# Designing a binder against a barstar-family protein: a review of the interface

The target is a Barstar (barnase inhibitor) domain-containing protein from Micrococcales. Its site poses a mixed chemical problem. One part is a strand, Y21 to R24, whose backbone can pair with a binder strand. Beside it lies a greasy helical surface that includes L53, M103, A104, L109, L111 and V114. Around these sit charged and polar residues, among them E19, K106, H108 and R139. A binder has to cover the grease, pair with the strand and answer the charges, all at once.

The structures here are computed, and so are the effects on binding: plausible, but predictions rather than measurements.

Target sequence: MTTDWIAMPGSPTLEEKSEPYLVRASESGHLRQFLSSAGASVVDVDLGDSTSLVDVVGVLREGLEFPSWCGSGWDAVHDAFPELRAAWPLPLAIVVAGLPKLMAAKPHLALNTVLGLSRLCEEFSIAGDQVLVFYVGDRWDD

The starting design is a 66-residue minibinder. Its first strand pairs with the target's L22 and S18, its loop around F50 to D52 reaches L109, K106 and H108, and its last strand lies near A104, P107 and W140.

Starting binder sequence: SILYFVDFYSEYLDDNRVLIYFDFRDEETDTIVRLILEVYANPDADPYDFDDWTLIKQRWEDIDLQ

Predicted starting complex, target first:
């Protein structure tokens, strides 16, 4: 059964956005089973080698297949993000690796990225479309 | 399990050191886990590229809400 909307398990209310979603590396297989059974498109991006805003935007641009007009700043990501509707079947799940490494190296950039993506996904949700971002990381494991 | 964001807040330790707290609900255990970041905000750095913070310490705490 396909669905237009994925209900996040264990959420206290289905109407609240609870991003960012953090997933321990040991749970990555369970996450992928959940997403597959829910019928989501899944895209992987890795931020762990990014050292600048330009690097982060580049990783997103290539991984999400943004149009060639997408520039190198965060405003360019904001302008290109709506094109995901044309590029990917929705719901779309973006599985992000490497956030712990980016946080250790450039904590302000890491937080800006997480909050920026959260805002963009919220804009999709307001329009009734679903894009989810999950941050998978080894440093979430104890 | 998935950690669901609940809230964040910050607390200055001094002029240039900040604790940033992120509270998450662990969906499997229905408990709160807290990520704590201690950062140094370098007053001489240009914040334009988000290169003005240094991570001093990161740790996790379990918060038992009775």
């Amino acid at each position: 059964m396909t669905t237009d909307w994925i209900a996040m398990p264990g959420s206290p209310t289905l109407e609240e956005k609870s991003e960012p979603y953090l997933v321990r590396a040991s749970e990555s297989g369970h996450l992928r089973q959940f997403l597959s059974s829910a019928g989501a498109s899944v895209v992987d991006v890795d931020l762990g080698d990014s050292t600048s805003l330009v690097d982060v935007v580049g990783v997103l641009r290539e991984g999400l297949e943004f149009p060639s007009w997408c520039g190198s700043g965060w405003d360019a990501v904001h302008d290109a993000f709506p094109e995901l509707r044309a590029a990917w079947p929705l719901p779309l799940a973006i599985v992000v690796a490497g956030l712990p490494k980016l946080m250790a190296a450039k904590p302000h950039l890491a937080l800006n990225t997480v909050l920026g993506l959260s805002r963009l996904c919220e804009e999709f949700s307001i329009a009734g479309d679903q894009v989810l971002v999950f941050y998978v990381g080894d440093r979430w494991d104890d | 399990s998935i950690l669901y964001f609940v809230d964040f807040y910050s607390e200055y330790l001094d002029d240039n050191r900040v604790l940033i707290y992120f509270d998450f609900r662990d969906e499997e255990t229905d408990t709160i886990v807290r990520l704590i970041l201690e950062v140094y905000a370098n007053p001489d750095a240009d914040p334009y590229d988000f290169d003005d913070w240094t991570l001093i310490k990161q740790r996790w705490e379990d918060i038992d809400l009775q």

Each trial was compared with the incumbent, the best design so far. Edits were carried forward only when the new design was predicted to be better.

## The first strand and the A104 contact

Trial 1 made the edit F5Q. The binder's F5 paired backbone to backbone with the target's S18 and packed against E19 and P20. The F5Q variant looked, by prediction, like a much worse binder than the incumbent, which stayed in place. Q5 kept the S18 pairing, added one with P20, and still packed on P20, but lost E19. The smaller, polar side chain probably buried less surface here.

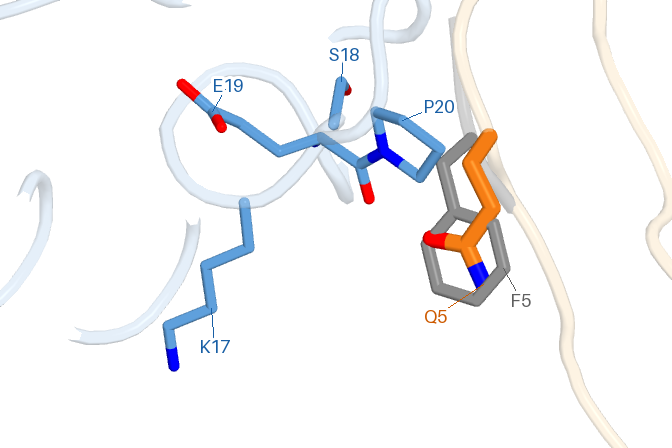
Close-up of F5Q, with the old side chain in gray, the new one in orange and target residues K17, S18, E19 and P20 in blue. The close-ups each come from a single predicted structure, whose polar contacts are dashed; some don't hold up in repeat predictions, and the text doesn't count them.

Trial 2 made the edit L55I. The binder's L55, on its last strand, packed against the target's A104. The edit is worth a look, because it was predicted to impair binding severely; L55 was kept. The model gave no reliable placement for I55. Both side chains are equally greasy, so the difference in shape may matter, though the contacts cannot show how.

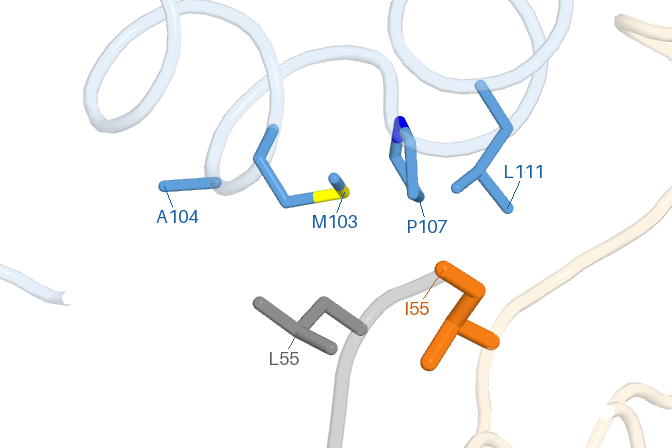
Close-up of L55I beside target residues M103, A104, P107 and L111.

## The N-terminal end and the loop by K106

Trial 3 combined S1N/F22V/R25Y. The backbone of S1 hydrogen-bonded to the target's E27, F22 packed on L111, and R25 only grazed P12. The modelled verdict was that this set made the binder bind the target worse, and it was dropped. N1 hydrogen-bonded to R24 instead, and Y25 packed on P12, but V22 had no lasting contact. Losing the large greasy side chain at 22 is a likely cost, though the three edits were not separated.

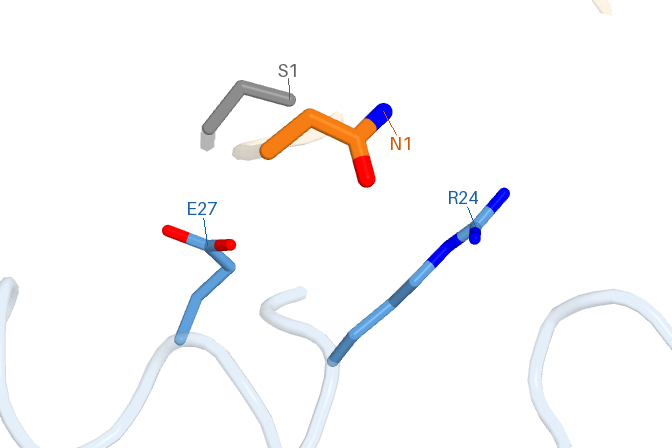
Close-up of S1N beside target residues R24 and E27.

Trial 4 combined I2V/L35V/D52N. I2 packed on the target's Y21, L35 had no steady contact, and D52 hydrogen-bonded to H108. After these edits, the binder was expected to hold on to the target more loosely than the incumbent did, so none was kept. Yet V2 touched M8, Y21 and V23, V35 grazed W140, and N52 kept its bond to H108. The contacts do not explain the loss.

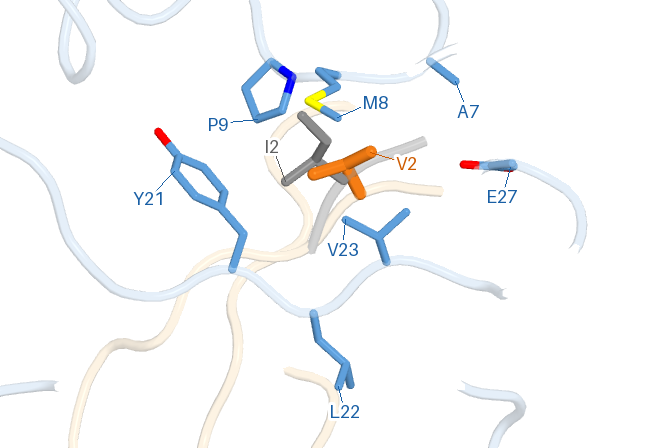
Close-up of I2V beside target residues including M8, Y21, L22 and V23.

Trial 5 combined Y4R/F50A. Y4 packed on the target's M8, S11, S18 and Y21, and its side chain hydrogen-bonded to the backbone of P9. F50 packed on L53, H108, L109 and N112, and its backbone paired with L109. With both edits, this binder was predicted to grip the target worse, and the incumbent stood. R4 formed a salt bridge with E19 and kept Y21, while A50 merely brushed H108 and L109. The small alanine probably left the greasy patch under position 50 poorly covered, but the pair cannot be split.

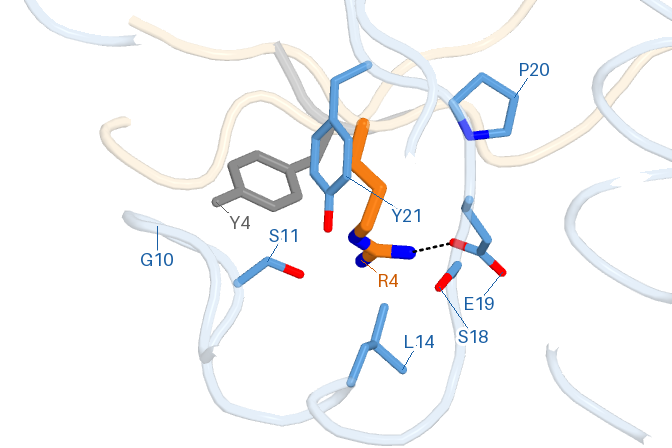
Close-up of Y4R beside target residues including S11, S18, E19 and Y21.

Trial 6 made the edit D51I. The binder's D51 formed a salt bridge with the target's K106. Introducing D51I was predicted to lower binding to the target by a wide margin, and D51 remained. I51 had no dependable placement in the model. An uncharged side chain cannot answer the lysine's positive charge, which is the likeliest reason.

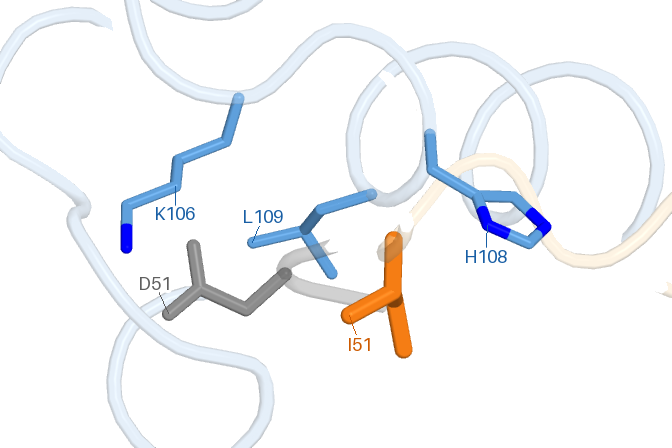
Close-up of D51I, with the variant laid onto the earlier design's pose, beside target residues K106, H108 and L109.

## Along the first strand

Trial 7 made the edit S10E. The binder's S10 had no steady contact with the target. The S10E variant looked like neither a better nor a worse binder in the prediction, and the incumbent was left unchanged. E10 made no steady contact either, which fits a position outside the interface.

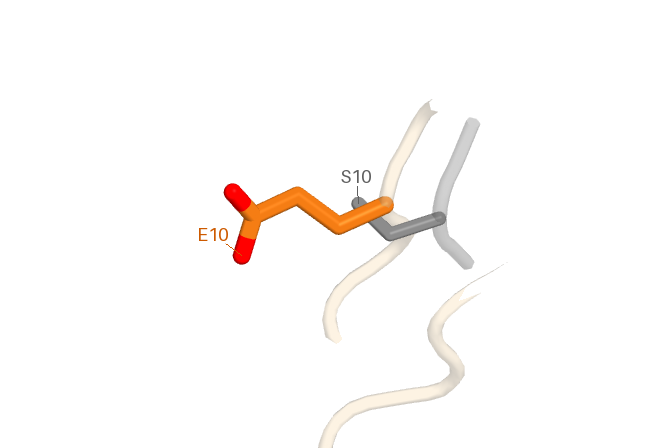
Close-up of S10E, where no target residue is near enough to be drawn.

Trial 8 combined F5Q/S10E. As before, F5 paired with the target's S18 and packed on E19 and P20, while S10 touched nothing steadily. The pair is worth a look, because it was predicted to improve binding; Q5 and E10 were both carried forward. Q5 now paired with P20 alone, and W60 newly packed on R139. This sits awkwardly with trial 1, where F5Q alone was predicted to be much worse. The contacts do not resolve the conflict, so the benefit belongs to the pair and is best held loosely.

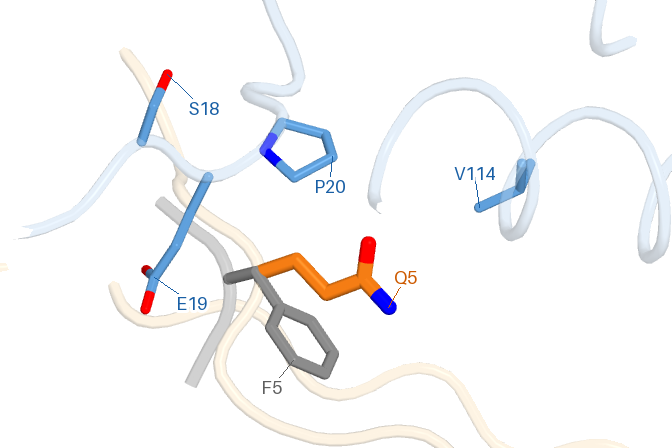
Close-up of F5Q from the F5Q/S10E pair, beside target residues S18, E19, P20 and V114.

## The loop over L109 and the N-terminal end

Trial 9 made the edit F50D. The binder's F50 packed on the target's L53, H108, L109 and N112. The computed annotation was that F50D made the binder bind the target far worse, and F50 was retained. D50 kept only L109. A small, charged side chain is a poor match for a largely greasy pocket, which probably accounts for the drop.

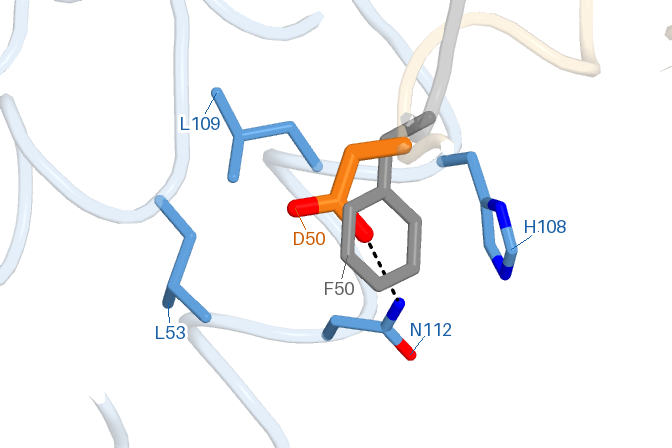
Close-up of F50D beside target residues L53, H108, L109 and N112.

Trial 10 combined S1R/D51P. S1 lightly touched the target's L22 and E27, and D51 held its salt bridge with K106. After these edits, the binder was predicted to hold on to the target much more loosely than the incumbent did, and both were discarded. Neither new residue had a trustworthy placement. Proline, like the isoleucine of trial 6, carries no charge for K106, although S1R may have contributed.

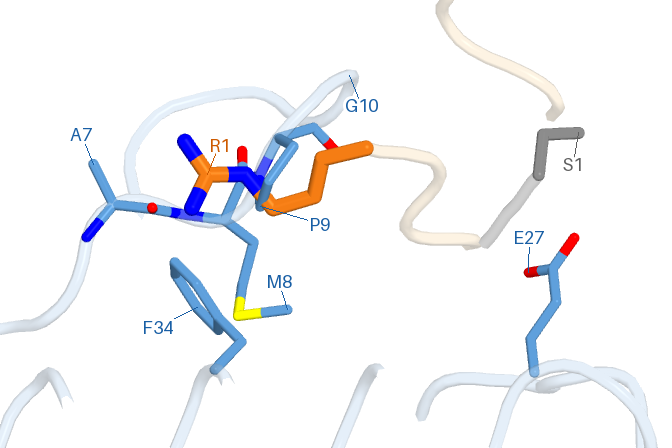
Close-up of S1R, with the variant laid onto the earlier design's pose, beside target residues including M8, P9, G10 and E27.

## The strand pairing at L22 and its surroundings

Trial 11 combined L3A/L35V/L55N. L3 paired with the target's L22 through its backbone and packed on it, L35 packed on M103 and W140, and L55 packed on A104. With the three edits, this binder was predicted to grip the target far worse, and the incumbent held. A3 kept only the backbone pairing, V35 kept only W140, and N55 touched A104 and P107 while hydrogen-bonding to the backbone of M103. Less greasy surface at three positions is the probable cause, with no way to share it out.

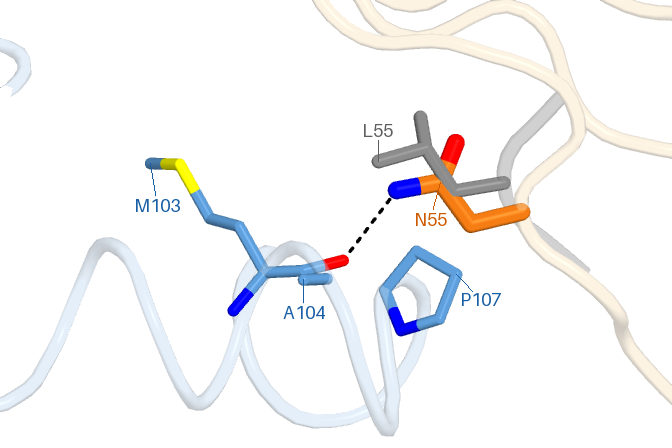
Close-up of L55N beside target residues M103, A104 and P107.

Trial 12 combined L3I/E27Q/D62E. L3 paired with and packed on the target's L22, the binder's E27 grazed G10 and S11, and D62 formed a salt bridge with R139. Introducing the set was predicted to lower binding greatly, and nothing was carried over. I3 scarcely met Y21 and L22, Q27 packed on S11, and E62 had no steady contact. The lost pairing and the lost salt bridge are both plausible causes.

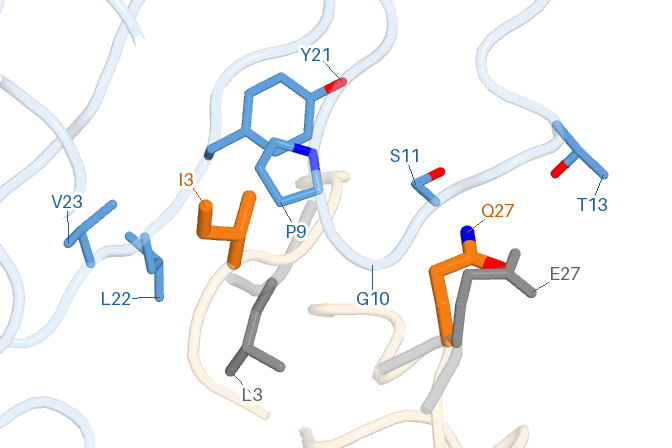
Close-up of L3I and E27Q beside target residues including G10, S11, Y21 and L22.

Trial 13 combined Y4R/L35I/F50Y. Y4 packed on the target's Y21, L35 on M103 and W140, and F50 on L53, H108, L109 and N112. The variant looked like a better binder than the incumbent in the prediction, and R4, I35 and Y50 were all carried forward. R4 packed on E19 and Y21, I35 kept W140 only, and Y50 kept all of F50's contacts while adding a hydrogen bond to N112. Tyrosine's aromatic ring with a polar group probably suits this mixed patch, though the gain belongs to the set.

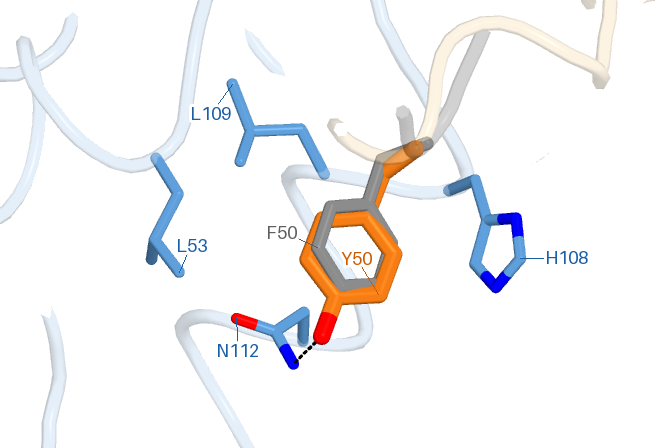
Close-up of F50Y beside target residues L53, H108, L109 and N112.

Trial 14 combined L3V/R4L. L3 paired with and packed on the target's L22, and R4 packed on E19 and Y21. The pair is worth a look, because it was predicted to impair binding; L3 and R4 stayed. V3 and L4 kept the same listed contacts. Leucine cannot offer a positive charge to E19, which may matter, but the smaller V3 may also have played a part.

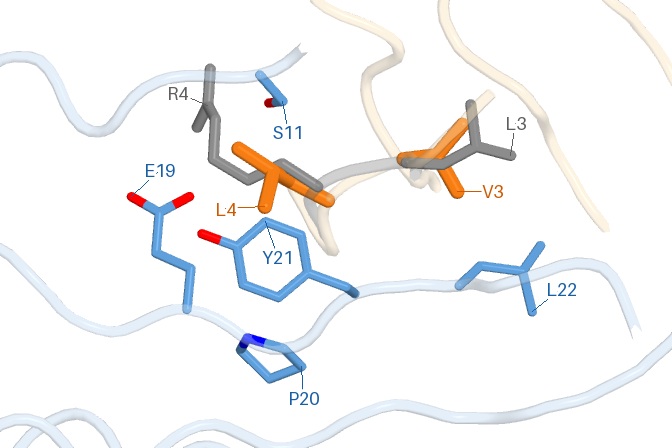
Close-up of R4L and L3V beside target residues including E19, P20, Y21 and L22.

## The helix face and the strand beside it

Trial 15 made the edit F22E. The binder's F22 packed on the target's M103, L111 and V114. The modelled annotation was that F22E made the binder bind the target worse, and F22 was kept. E22 only skimmed M103, and L37 lost its own contact there. A charged side chain is likely out of place against this greasy surface.

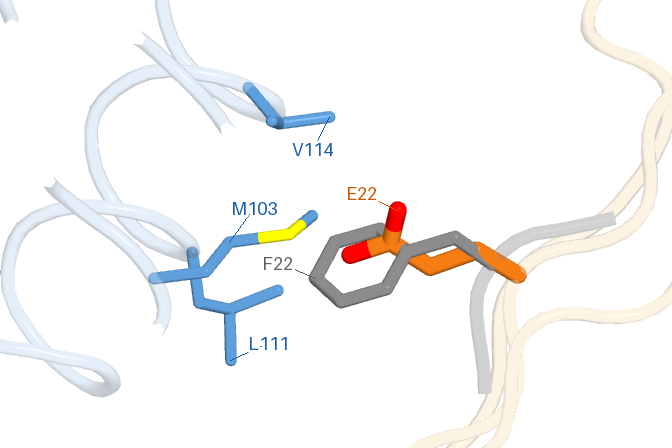
Close-up of F22E beside target residues M103, L111 and V114.

Trial 16 made the edit Q5I. The binder's Q5 paired with the target's P20, packed on it, and hydrogen-bonded to S118. After Q5I, the binder was predicted to hold on to the target far more loosely than the incumbent did, so Q5 remained. I5 kept P20 and gained Y135, but lost the bond to S118. A greasy side chain cannot replace that polar contact, a likely reason in this version of the design.

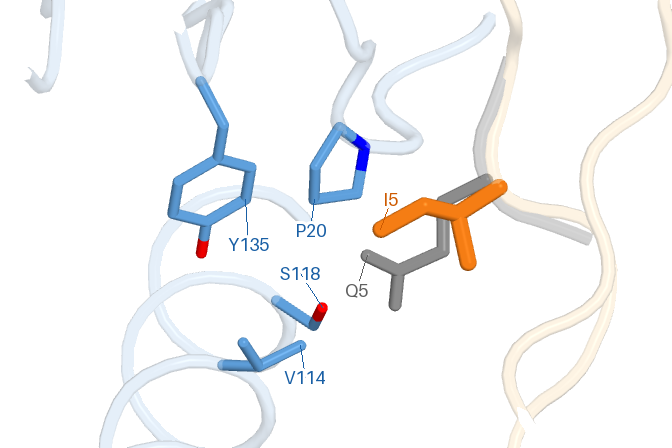
Close-up of Q5I beside target residues P20, V114, S118 and Y135.

Trial 17 combined I2N/D52F. I2 packed on the target's M8, Y21 and V23, and D52 hydrogen-bonded to H108. With both edits, this binder was predicted to grip the target far worse, and neither was kept. N2 lost V23, and F52 packed on H108 without the hydrogen bond. Swapping grease for polarity at one position and the reverse at the other probably hurt, in unknown proportion.

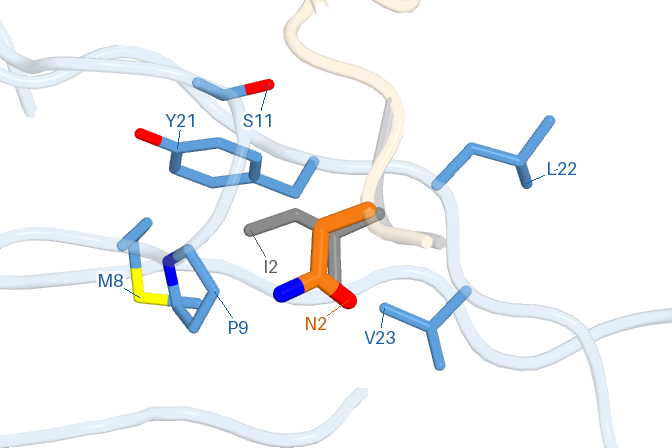
Close-up of I2N beside target residues including M8, Y21, L22 and V23.

Trial 18 made the edit F8V. The binder's F8 packed on the target's V114, L115 and S118. Introducing F8V was predicted to raise binding to the target, and V8 became part of the incumbent. V8 kept only L115, so the listed contacts do not explain the gain; a smaller greasy side chain may simply fit better here.

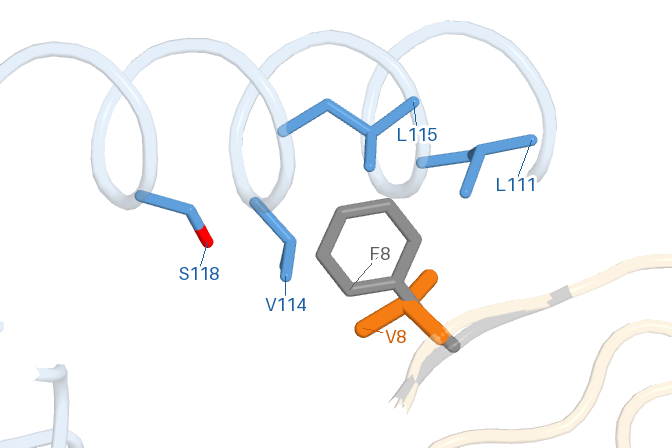
Close-up of F8V beside target residues L111, V114, L115 and S118.

## The final design

The overall best is the design from trial 18, predicted to bind far better than the start. It carries Y4R/F5Q/F8V/S10E/L35I/F50Y.

Final binder sequence: SILRQVDVYEEYLDDNRVLIYFDFRDEETDTIVRIILEVYANPDADPYDYDDWTLIKQRWEDIDLQ

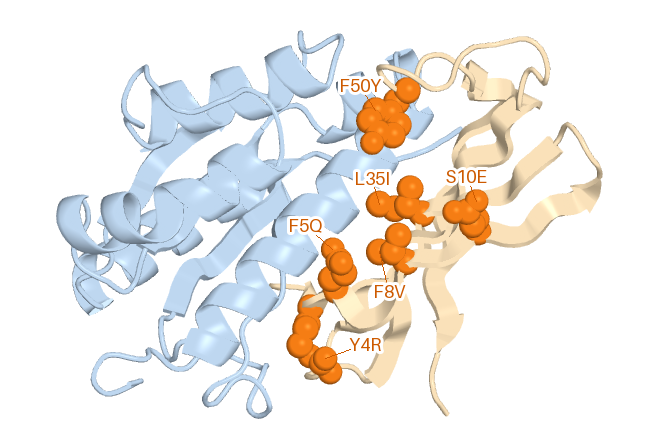
The whole final complex, with the target in pale blue, the binder in pale orange and the side chains that differ from the start as orange spheres.

## What this target wants from a binder

The clearest lessons come from edits tried alone. The predictions favor a large aromatic at position 50, over L53, H108, L109 and N112: aspartate there was much worse, alanine was part of a worse pair, and tyrosine came in with a better set. They favor aspartate at 51 to meet K106, since neither isoleucine nor proline served. They favor phenylalanine at 22 against L111 and its neighbors, and leucine at 55 by A104, where even isoleucine was much worse.

Other positions carry more doubt. Leucine at 3, paired with L22, outlasted alanine, isoleucine and valine, but always in company. Arginine at 4 suits nearby E19 on charge, yet it appeared in both a worse set and a better one. Isoleucine at 2 and aspartate at 52 also survived only combined tests. Glutamine at 5 depends on context: it was much worse alone in the starting design, better alongside E10, and then preferred to isoleucine. Valine at 8 was favored without a clear reason from contacts, a reminder that more contacts need not mean a better prediction.

What the predictions advise against is putting charge on the greasy helix face, removing the charge that faces K106, or shrinking the side chain over L109. W53, W60, L37 and V39 also touch the target but were never varied, so their importance remains open.